Fitting a nanobody loop into a greasy groove with a charged rim

A binding site that is part oil and part salt sets a binder two tasks at once. The target here is a PqqD family protein, a family known for binding peptide precursors in natural product biosynthesis, and the chain shown may be only one domain of it. Its site is a groove lined by F42, P46, V51, V54, F74, I81 and M85, with T50 and T78 among them. Around this greasy floor lie polar and charged residues: D43, D44, Q45, Q75, K82, D86 and R89. A binder must fill the groove with nonpolar side chains and still satisfy the rim.

Target sequence: MSKVVDITDKLNFEESPKLVIRGELYTVNDSAEAMLKMMAYFDDQPTAKTVVEVYEILFSEEDRNRINALKLNFQDLTTIIKAAMDLVRGADDDEESPS

The binder is a nanobody, numbered sequentially along the chain shown.

Starting binder sequence: QVQLQQSGGGLVQAGGSLRLSCAASGRTSSINAMGWFRQAPGKEREFVGGINFIFDVITYADSVRGRFTISRDDAKATVYLQMNSLKPEDTAVYYCATTGPNGVNLKDEDFNIWGQGTQVTVSS

Structure prediction before any mutation:
Amino acid sequence: MSKVVDITDKLNFEESPKLVIRGELYTVNDSAEAMLKMMAYFDDQPTAKTVVEVYEILFSEEDRNRINALKLNFQDLTTIIKAAMDLVRGADDDEESPS
Amino acid sequence: QVQLQQSGGGLVQAGGSLRLSCAASGRTSSINAMGWFRQAPGKEREFVGGINFIFDVITYADSVRGRFTISRDDAKATVYLQMNSLKPEDTAVYYCATTGPNGVNLKDEDFNIWGQGTQVTVSS
Repeated sequence: MSKVVDITDKLNFEESPKLVIRGELYTVNDSAEAMLKMMAYFDDQPTAKTVVEVYEILFSEEDRNRINALKLNFQDLTTIIKAAMDLVRGADDDEESPS
Repeated sequence: QVQLQQSGGGLVQAGGSLRLSCAASGRTSSINAMGWFRQAPGKEREFVGGINFIFDVITYADSVRGRFTISRDDAKATVYLQMNSLKPEDTAVYYCATTGPNGVNLKDEDFNIWGQGTQVTVSS
């Protein structure tokens, strides 16, 4: 005999967070699937490949095309990734926004 | 442009604990990673542990895993190395180091700014 439990009321169903860059919105993928994929990359030391893979997980192809069109240098791109990671971590209670 | 000031260290008996600090000053917003390294006399410098600030990922060398802990205080731009259960083989000069704005890997050659070093001596 298998158990059936309804957990709907225990779930949050929150909208994905967004970043604003020059007045435009970019949605950050904070899904459980995205988190699990990124955690697999973090078992080892992060590398340049890790940066690329996480960037592709965090943002849709459409949003990445818009970000890439800004012609940012590498430091600016890592700043965007750091900001997205902060949103995914849910650490906004006592952390500063990047400036 | 970025400068690192280390503090902590000293002499401790085996089984004891020490905490090292590494305070960054200058243009700290460009730091992607910080590493702790150590060098015993007559040996090559070896990686102890590090933190990648892009992903908030902390990595340890196998020899210190479970005994050493890296933490940070972003308000003070400071990273700490808490060393517990110290062994005589942990005796070394410990260095903190940072990567430049394009460095991501925790490889020795990607670290271009180094602290002055601090001696840790563990007596048996």

In the starting model, CDR2 supplies most of the contacts. F55 reaches into the groove against F42, P46, T50, V51, V54 and M85 of the target, V57 leans on F42 and P46, and I54 covers T78 and I81. CDR3 adds V104, against T47, V51 and F74, and N105, whose side chain hydrogen-bonds to the backbone of A48. Both the complexes and the binding outcomes are computed, by scoring interfaces that a model generated; nothing here is measured.

1. The first candidate carries two CDR2 mutations, F to I at position 55 and V to Q at position 57. F55 is the broad aromatic contact in the groove, and V57 rests on the target's F42 and P46. The predicted binding outcome for F55I with V57Q, with the starting design as the point of comparison, is a loss, and the start remains the running best. The model settles on no reliable placement for either new side chain. A likely reason is that isoleucine covers less surface than phenylalanine and glutamine brings polarity to a nonpolar patch, though the two effects cannot be separated.

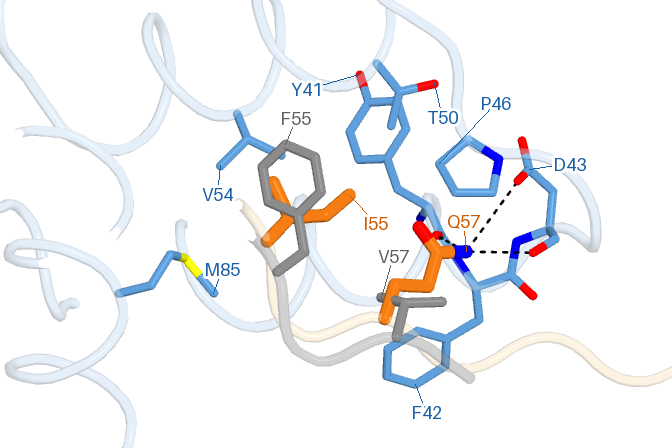
Close-up of F55I and V57Q, with the old side chains in gray, the new ones in orange and target residues Y41, F42, D43, P46, T50, V54 and M85 in blue. Each close-up shows one of several predicted models, with close polar atoms joined by dashes; the description keeps to bonds found in a majority of the models.

2. The next candidate changes N to F at position 52 and D to M at position 56, both in CDR2. N52 sits against the target's P46, while D56 lies near D86, a residue of the same charge. The N52F, D56M double mutant is predicted to bind the target less avidly than the running best, which stays as it was. No dependable contacts can be read for F52 or M56. Removing the like-charge pairing does not rescue the candidate; perhaps the larger, nonpolar side chains suit this partly charged edge poorly.

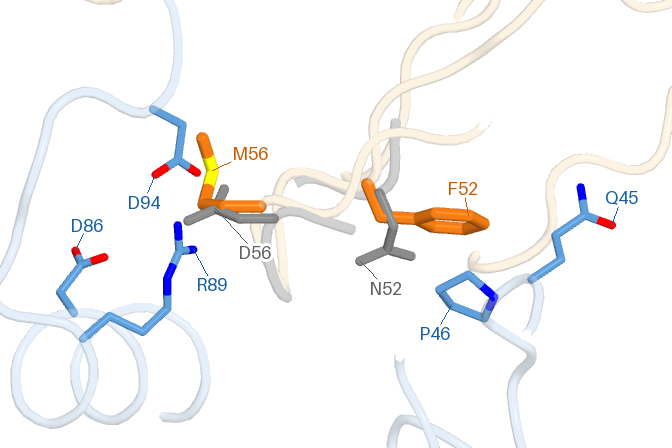
Close-up of N52F and D56M beside target residues Q45, P46, D86, R89 and D94.

3. This candidate pairs S to L at position 30 in CDR1 with T to V at position 99 in CDR3. S30 only grazes the target's Q75, and T99 has no lasting contact with the target. With S30L and T99V in place, predicted binding rises, and both mutations carry forward. L30 still only grazes Q75 and V99 still touches nothing. The changes appear elsewhere: F47 now packs against Q45, the backbone of G50 hydrogen-bonds to Q45, and T59 meets D44, while V57 loses P46, N102 loses F74 and L106 loses Q45. The direct contacts do not explain the gain, nor show which mutation matters.

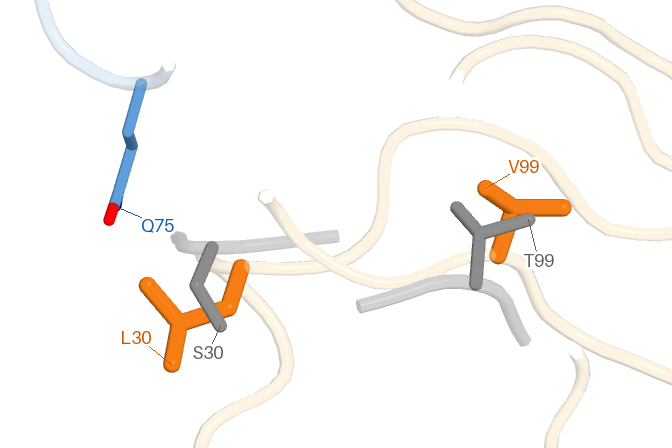
Close-up of S30L and T99V, with target residue Q75.

4. Here N becomes P at position 32 in CDR1, and F becomes L at position 53 in CDR2. N32 brushes the target's T78, and the backbone of F53 hydrogen-bonds to K82. In the presence of N32P and F53L, binding to the target appears strongly diminished in the prediction, so the running best is kept. Neither new residue is placed with confidence. Proline is rigid and may disturb the shape of its loop, but the pair leaves the blame undivided.

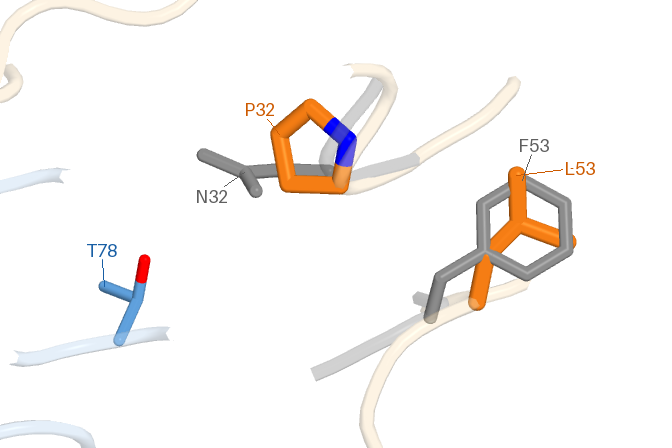
Close-up of N32P and F53L, the variant laid onto the earlier design's pose, with target residue T78.

5. A single CDR3 mutation follows, L to V at position 106. L106 makes only a glancing contact with the target's Q45. Introducing L106V into the binder increases its predicted affinity for the target, and V106 joins the running best. The valine now packs against Q45, and V57 regains its contact with P46. The shorter side chain probably fits more closely in this spot.

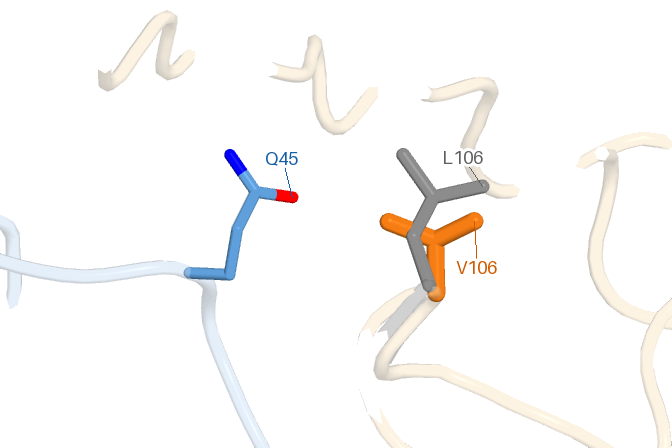
Close-up of L106V, with target residue Q45.

6. This candidate changes V to M at position 57 in CDR2, where the valine rests on the target's F42 and P46. The predicted binding outcome for V57M, with the running best as the point of comparison, is a heavy loss, and V57 stays. The methionine has no trustworthy position in the model. It is nonpolar like valine, so its extra length is the more likely problem.

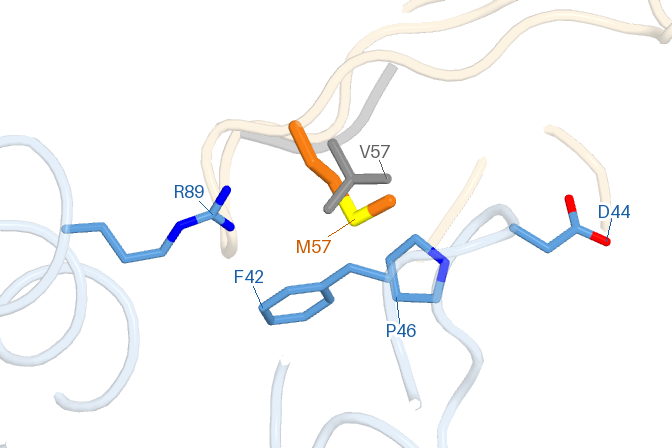
Close-up of V57M, with target residues F42, D44, P46 and R89.

7. Two CDR2 mutations come together, N to R at position 52 and F to L at position 55. N52 packs against the target's P46. F55 now touches I81 as well as its earlier groove partners, and its backbone hydrogen-bonds to R89. The N52R, F55L double mutant is predicted to bind the target far less avidly than the running best, which is unchanged. Neither new side chain settles into a credible pose. Leucine lacks the aromatic ring and covers less of the groove, which may contribute, but R52 could be equally responsible.

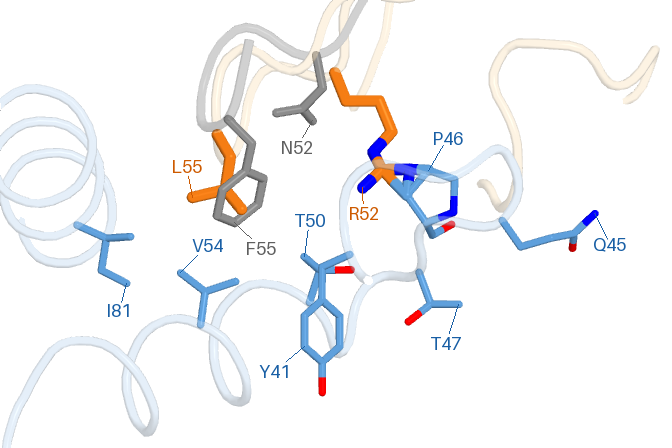
Close-up of N52R and F55L, with target residues Y41, Q45, P46, T47, T50, V54 and I81.

8. The next pair adds acid in two loops: G to D at position 50 in CDR2 and P to E at position 101 in CDR3. The backbone of G50 hydrogen-bonds to the target's Q45, and P101 skims F74 and Q75. With G50D and P101E in place, predicted binding falls steeply, and neither mutation is kept. The model gives no clear view of the new contacts. Added negative charge may be unwelcome on a target whose rim already includes D43 and D44.

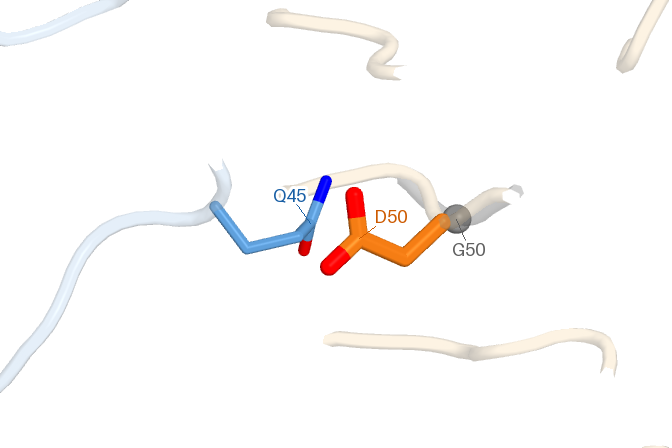
Close-up of G50D, the variant laid onto the earlier design's pose, with target residue Q45.

9. This candidate combines V to T at position 57 in CDR2 with N to G at position 102 in CDR3. V57 packs against the target's F42 and P46; N102 lightly touches F74. In the presence of V57T and N102G, binding to the target appears diminished in the prediction, and the running best stands. T57 keeps F42 but loses P46, G102 merely grazes Q75, and F55 loses I81. N32 gains a hydrogen bond to Q75, apparently too little to compensate. Threonine is close to valine in size but more polar, which may weaken its hold on the nonpolar patch.

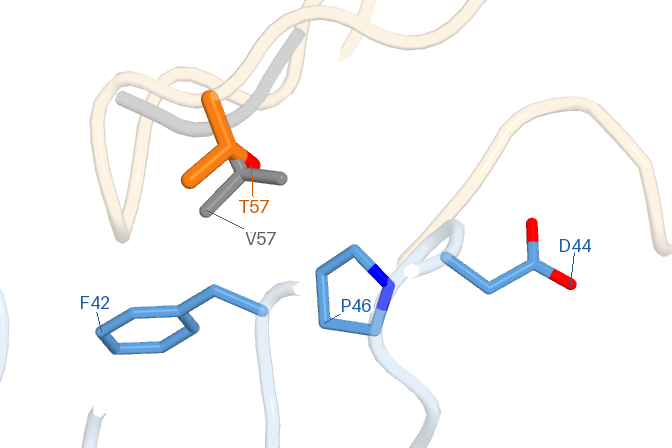
Close-up of V57T, with target residues F42, D44 and P46.

10. Now N becomes Y at position 52 in CDR2 and N becomes Q at position 105 in CDR3. N52 packs against the target's P46, and N105 against P46 and T47. Introducing N52Y and N105Q into the binder sharply decreases its predicted affinity for the target, so both asparagines remain. No reliable arrangement emerges for either replacement. Both are larger than asparagine, and crowding around P46 is a plausible cause.

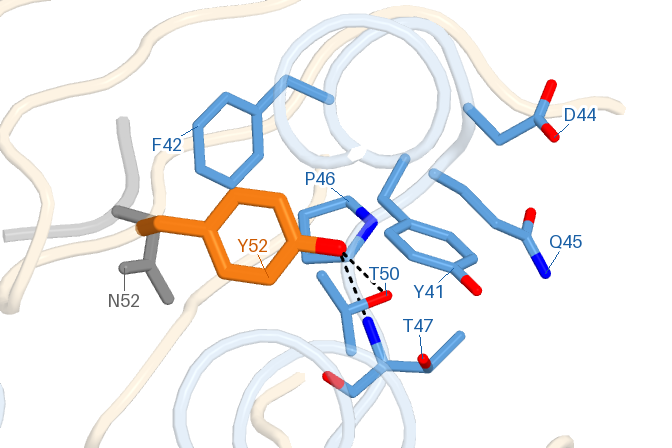
Close-up of N52Y, with target residues Y41, F42, D44, Q45, P46, T47 and T50.

11. A single CDR1 mutation returns position 30 from L to S, leaving V99 in place. In the running best, L30 packs against the target's Q75. The predicted binding outcome for L30S, with the running best as the point of comparison, is a gain, and S30 carries forward. Serine still packs against Q75, while N102 recovers F74 and V104 adds A48. A small polar side chain may simply suit a polar neighbor better than leucine does.

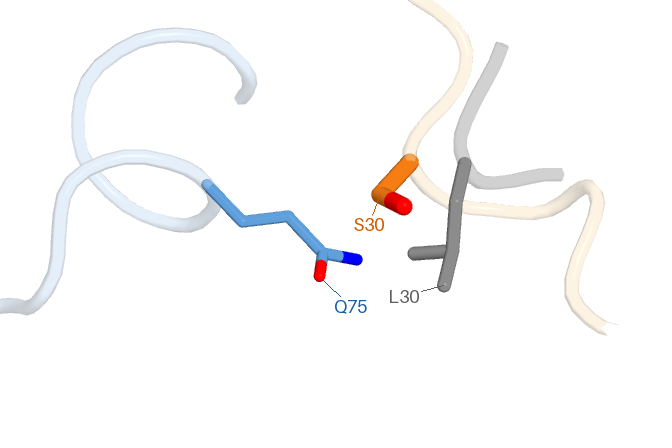
Close-up of L30S, with target residue Q75.

12. This candidate changes E to I at position 109, in the part of CDR3 that has no lasting contact with the target. The E109I mutant is predicted to bind the target less avidly than the running best, and E109 is retained. I109 makes no steady contact either, so the interface offers no explanation for the loss.

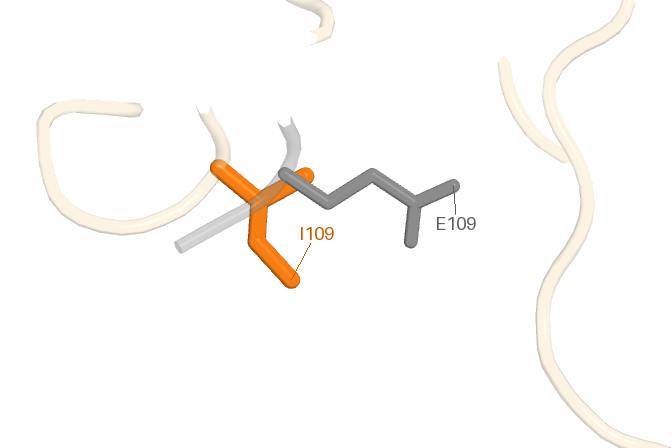
Close-up of E109I, where no target residue is close enough to be drawn.

13. The same E to I mutation at position 109 is joined by G to R at position 100, also in CDR3. Neither original residue has a lasting contact with the target. With G100R and E109I in place, predicted binding falls steeply, and the running best is kept. The new side chains cannot be placed with confidence. Since E109I alone gives a smaller drop, R100 probably adds harm of its own.

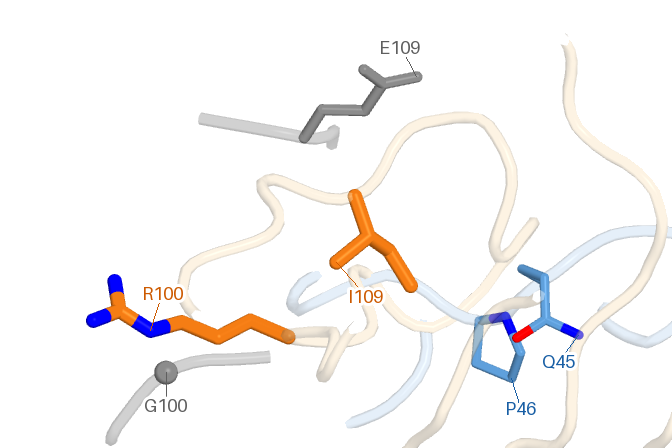
Close-up of G100R and E109I, the variant laid onto the earlier design's pose, with target residues Q45 and P46.

14. Here A becomes V at position 33 in CDR1 and D becomes G at position 56 in CDR2. A33 has no steady target contact; D56 forms a salt bridge with the target's K82, though it also lies near the like-charged D86. In the presence of A33V and D56G, binding to the target appears strongly diminished in the prediction, and neither mutation is adopted. G56 only grazes R89, and V33 touches nothing lasting. N105 gains Q45, but F47 and G50 lose that residue and T59 loses D44. Glycine has no charge with which to hold K82, a likely part of the loss.

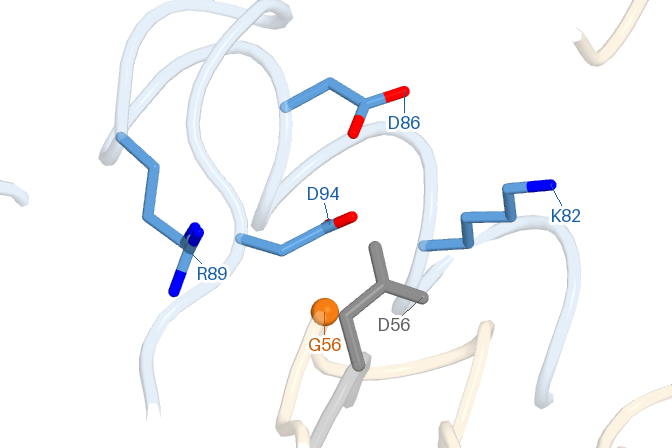
Close-up of D56G, with target residues K82, D86, R89 and D94.

15. This candidate tests G to R at position 100 alone, at a CDR3 site without lasting target contact. Introducing G100R into the binder greatly decreases its predicted affinity for the target, and G100 stays. R100 finds no steady partner, and F47 loses its packing on Q45. A large charged side chain in place of glycine may disturb the loop, though the contacts show only this one loss.

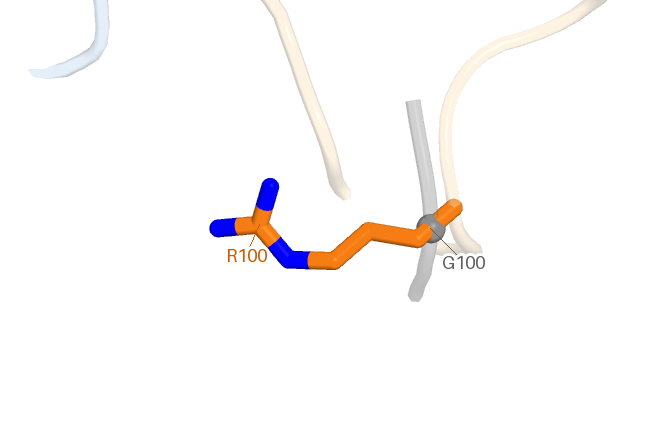
Close-up of G100R, where no target residue is close enough to be drawn.

16. The next mutation is V to R at position 106 in CDR3, where the valine packs against the target's Q45. The predicted binding outcome for V106R, with the running best as the point of comparison, is a heavy loss, so V106 remains. The arginine's contacts cannot be read reliably. It is much longer than valine and charged, and probably does not fit the same space.

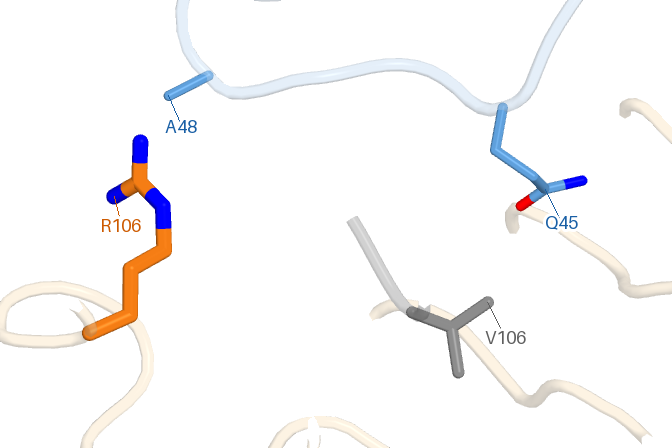
Close-up of V106R, the variant laid onto the earlier design's pose, with target residues Q45 and A48.

17. This candidate changes N to K at position 52 and I to F at position 54, both in CDR2. N52 packs against the target's P46, and I54 against T78 and I81. The N52K, I54F double mutant is predicted to bind the target far less avidly than the running best, which is unchanged. Neither replacement has a well-defined pose. Both side chains are bulkier than the originals, which may strain a close fit, but their effects remain entangled.

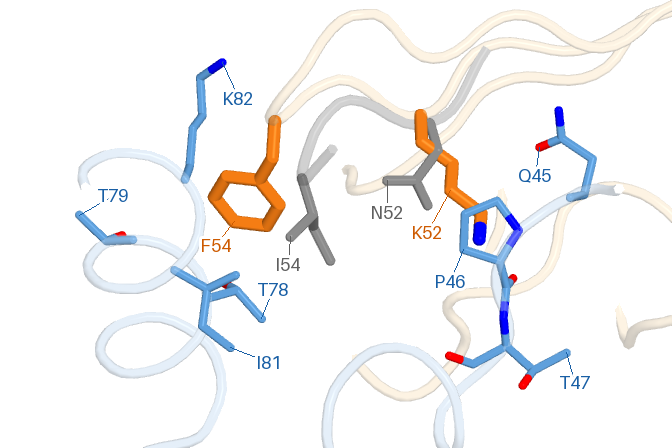
Close-up of N52K and I54F, the variant laid onto the earlier design's pose, with target residues Q45, P46, T47, T78, T79, I81 and K82.

The overall best is therefore the L30S candidate of paragraph 11. It differs from the start only by T99V and L106V, since position 30 has returned to serine. Its predicted binding is far better than the start's, and its modelled interface carries moderate confidence.

Final binder sequence: QVQLQQSGGGLVQAGGSLRLSCAASGRTSSINAMGWFRQAPGKEREFVGGINFIFDVITYADSVRGRFTISRDDAKATVYLQMNSLKPEDTAVYYCATVGPNGVNVKDEDFNIWGQGTQVTVSS

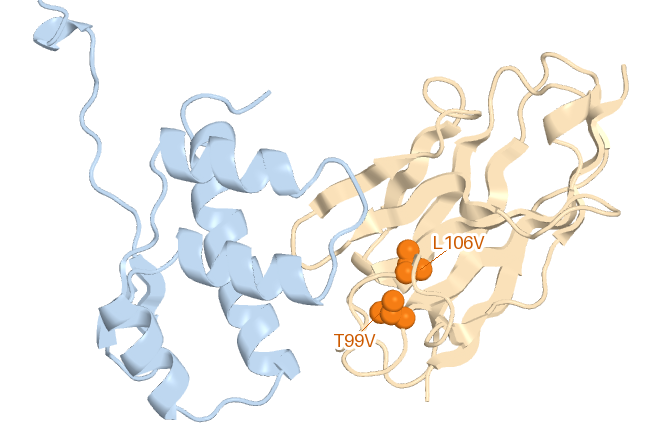
The whole final complex, target in pale blue and binder in pale orange, with the side chains that differ from the start shown as orange spheres.

What the predictions favor on this target is a compact nonpolar core with a carefully matched polar edge. At position 55, a large aromatic side chain fills the groove; isoleucine and leucine both accompany losses, though always with a second mutation. Position 57 wants a small nonpolar residue: methionine fails alone, and the pairs containing glutamine or threonine also do worse. I54 covers T78 and I81, and its one replacement, phenylalanine, comes in a losing pair.

Around the core, small side chains do well. Valine at 106 is favored over leucine and arginine, and serine at 30 over leucine once V99 and V106 are present. Asparagine at 52 outlasts phenylalanine, arginine, tyrosine and lysine, each tested only alongside another change. D56 appears worth keeping for its salt bridge with K82, with the same caution. K107, which pairs with D44 in the final model, is never varied.

The predictions advise against arginine at 100 and isoleucine at 109, even though neither position touches the target steadily. They also give reason to be wary of added acid near Q45 and F74, and of proline at 32, although those come only from paired mutations. The contribution of V99 is likewise never isolated.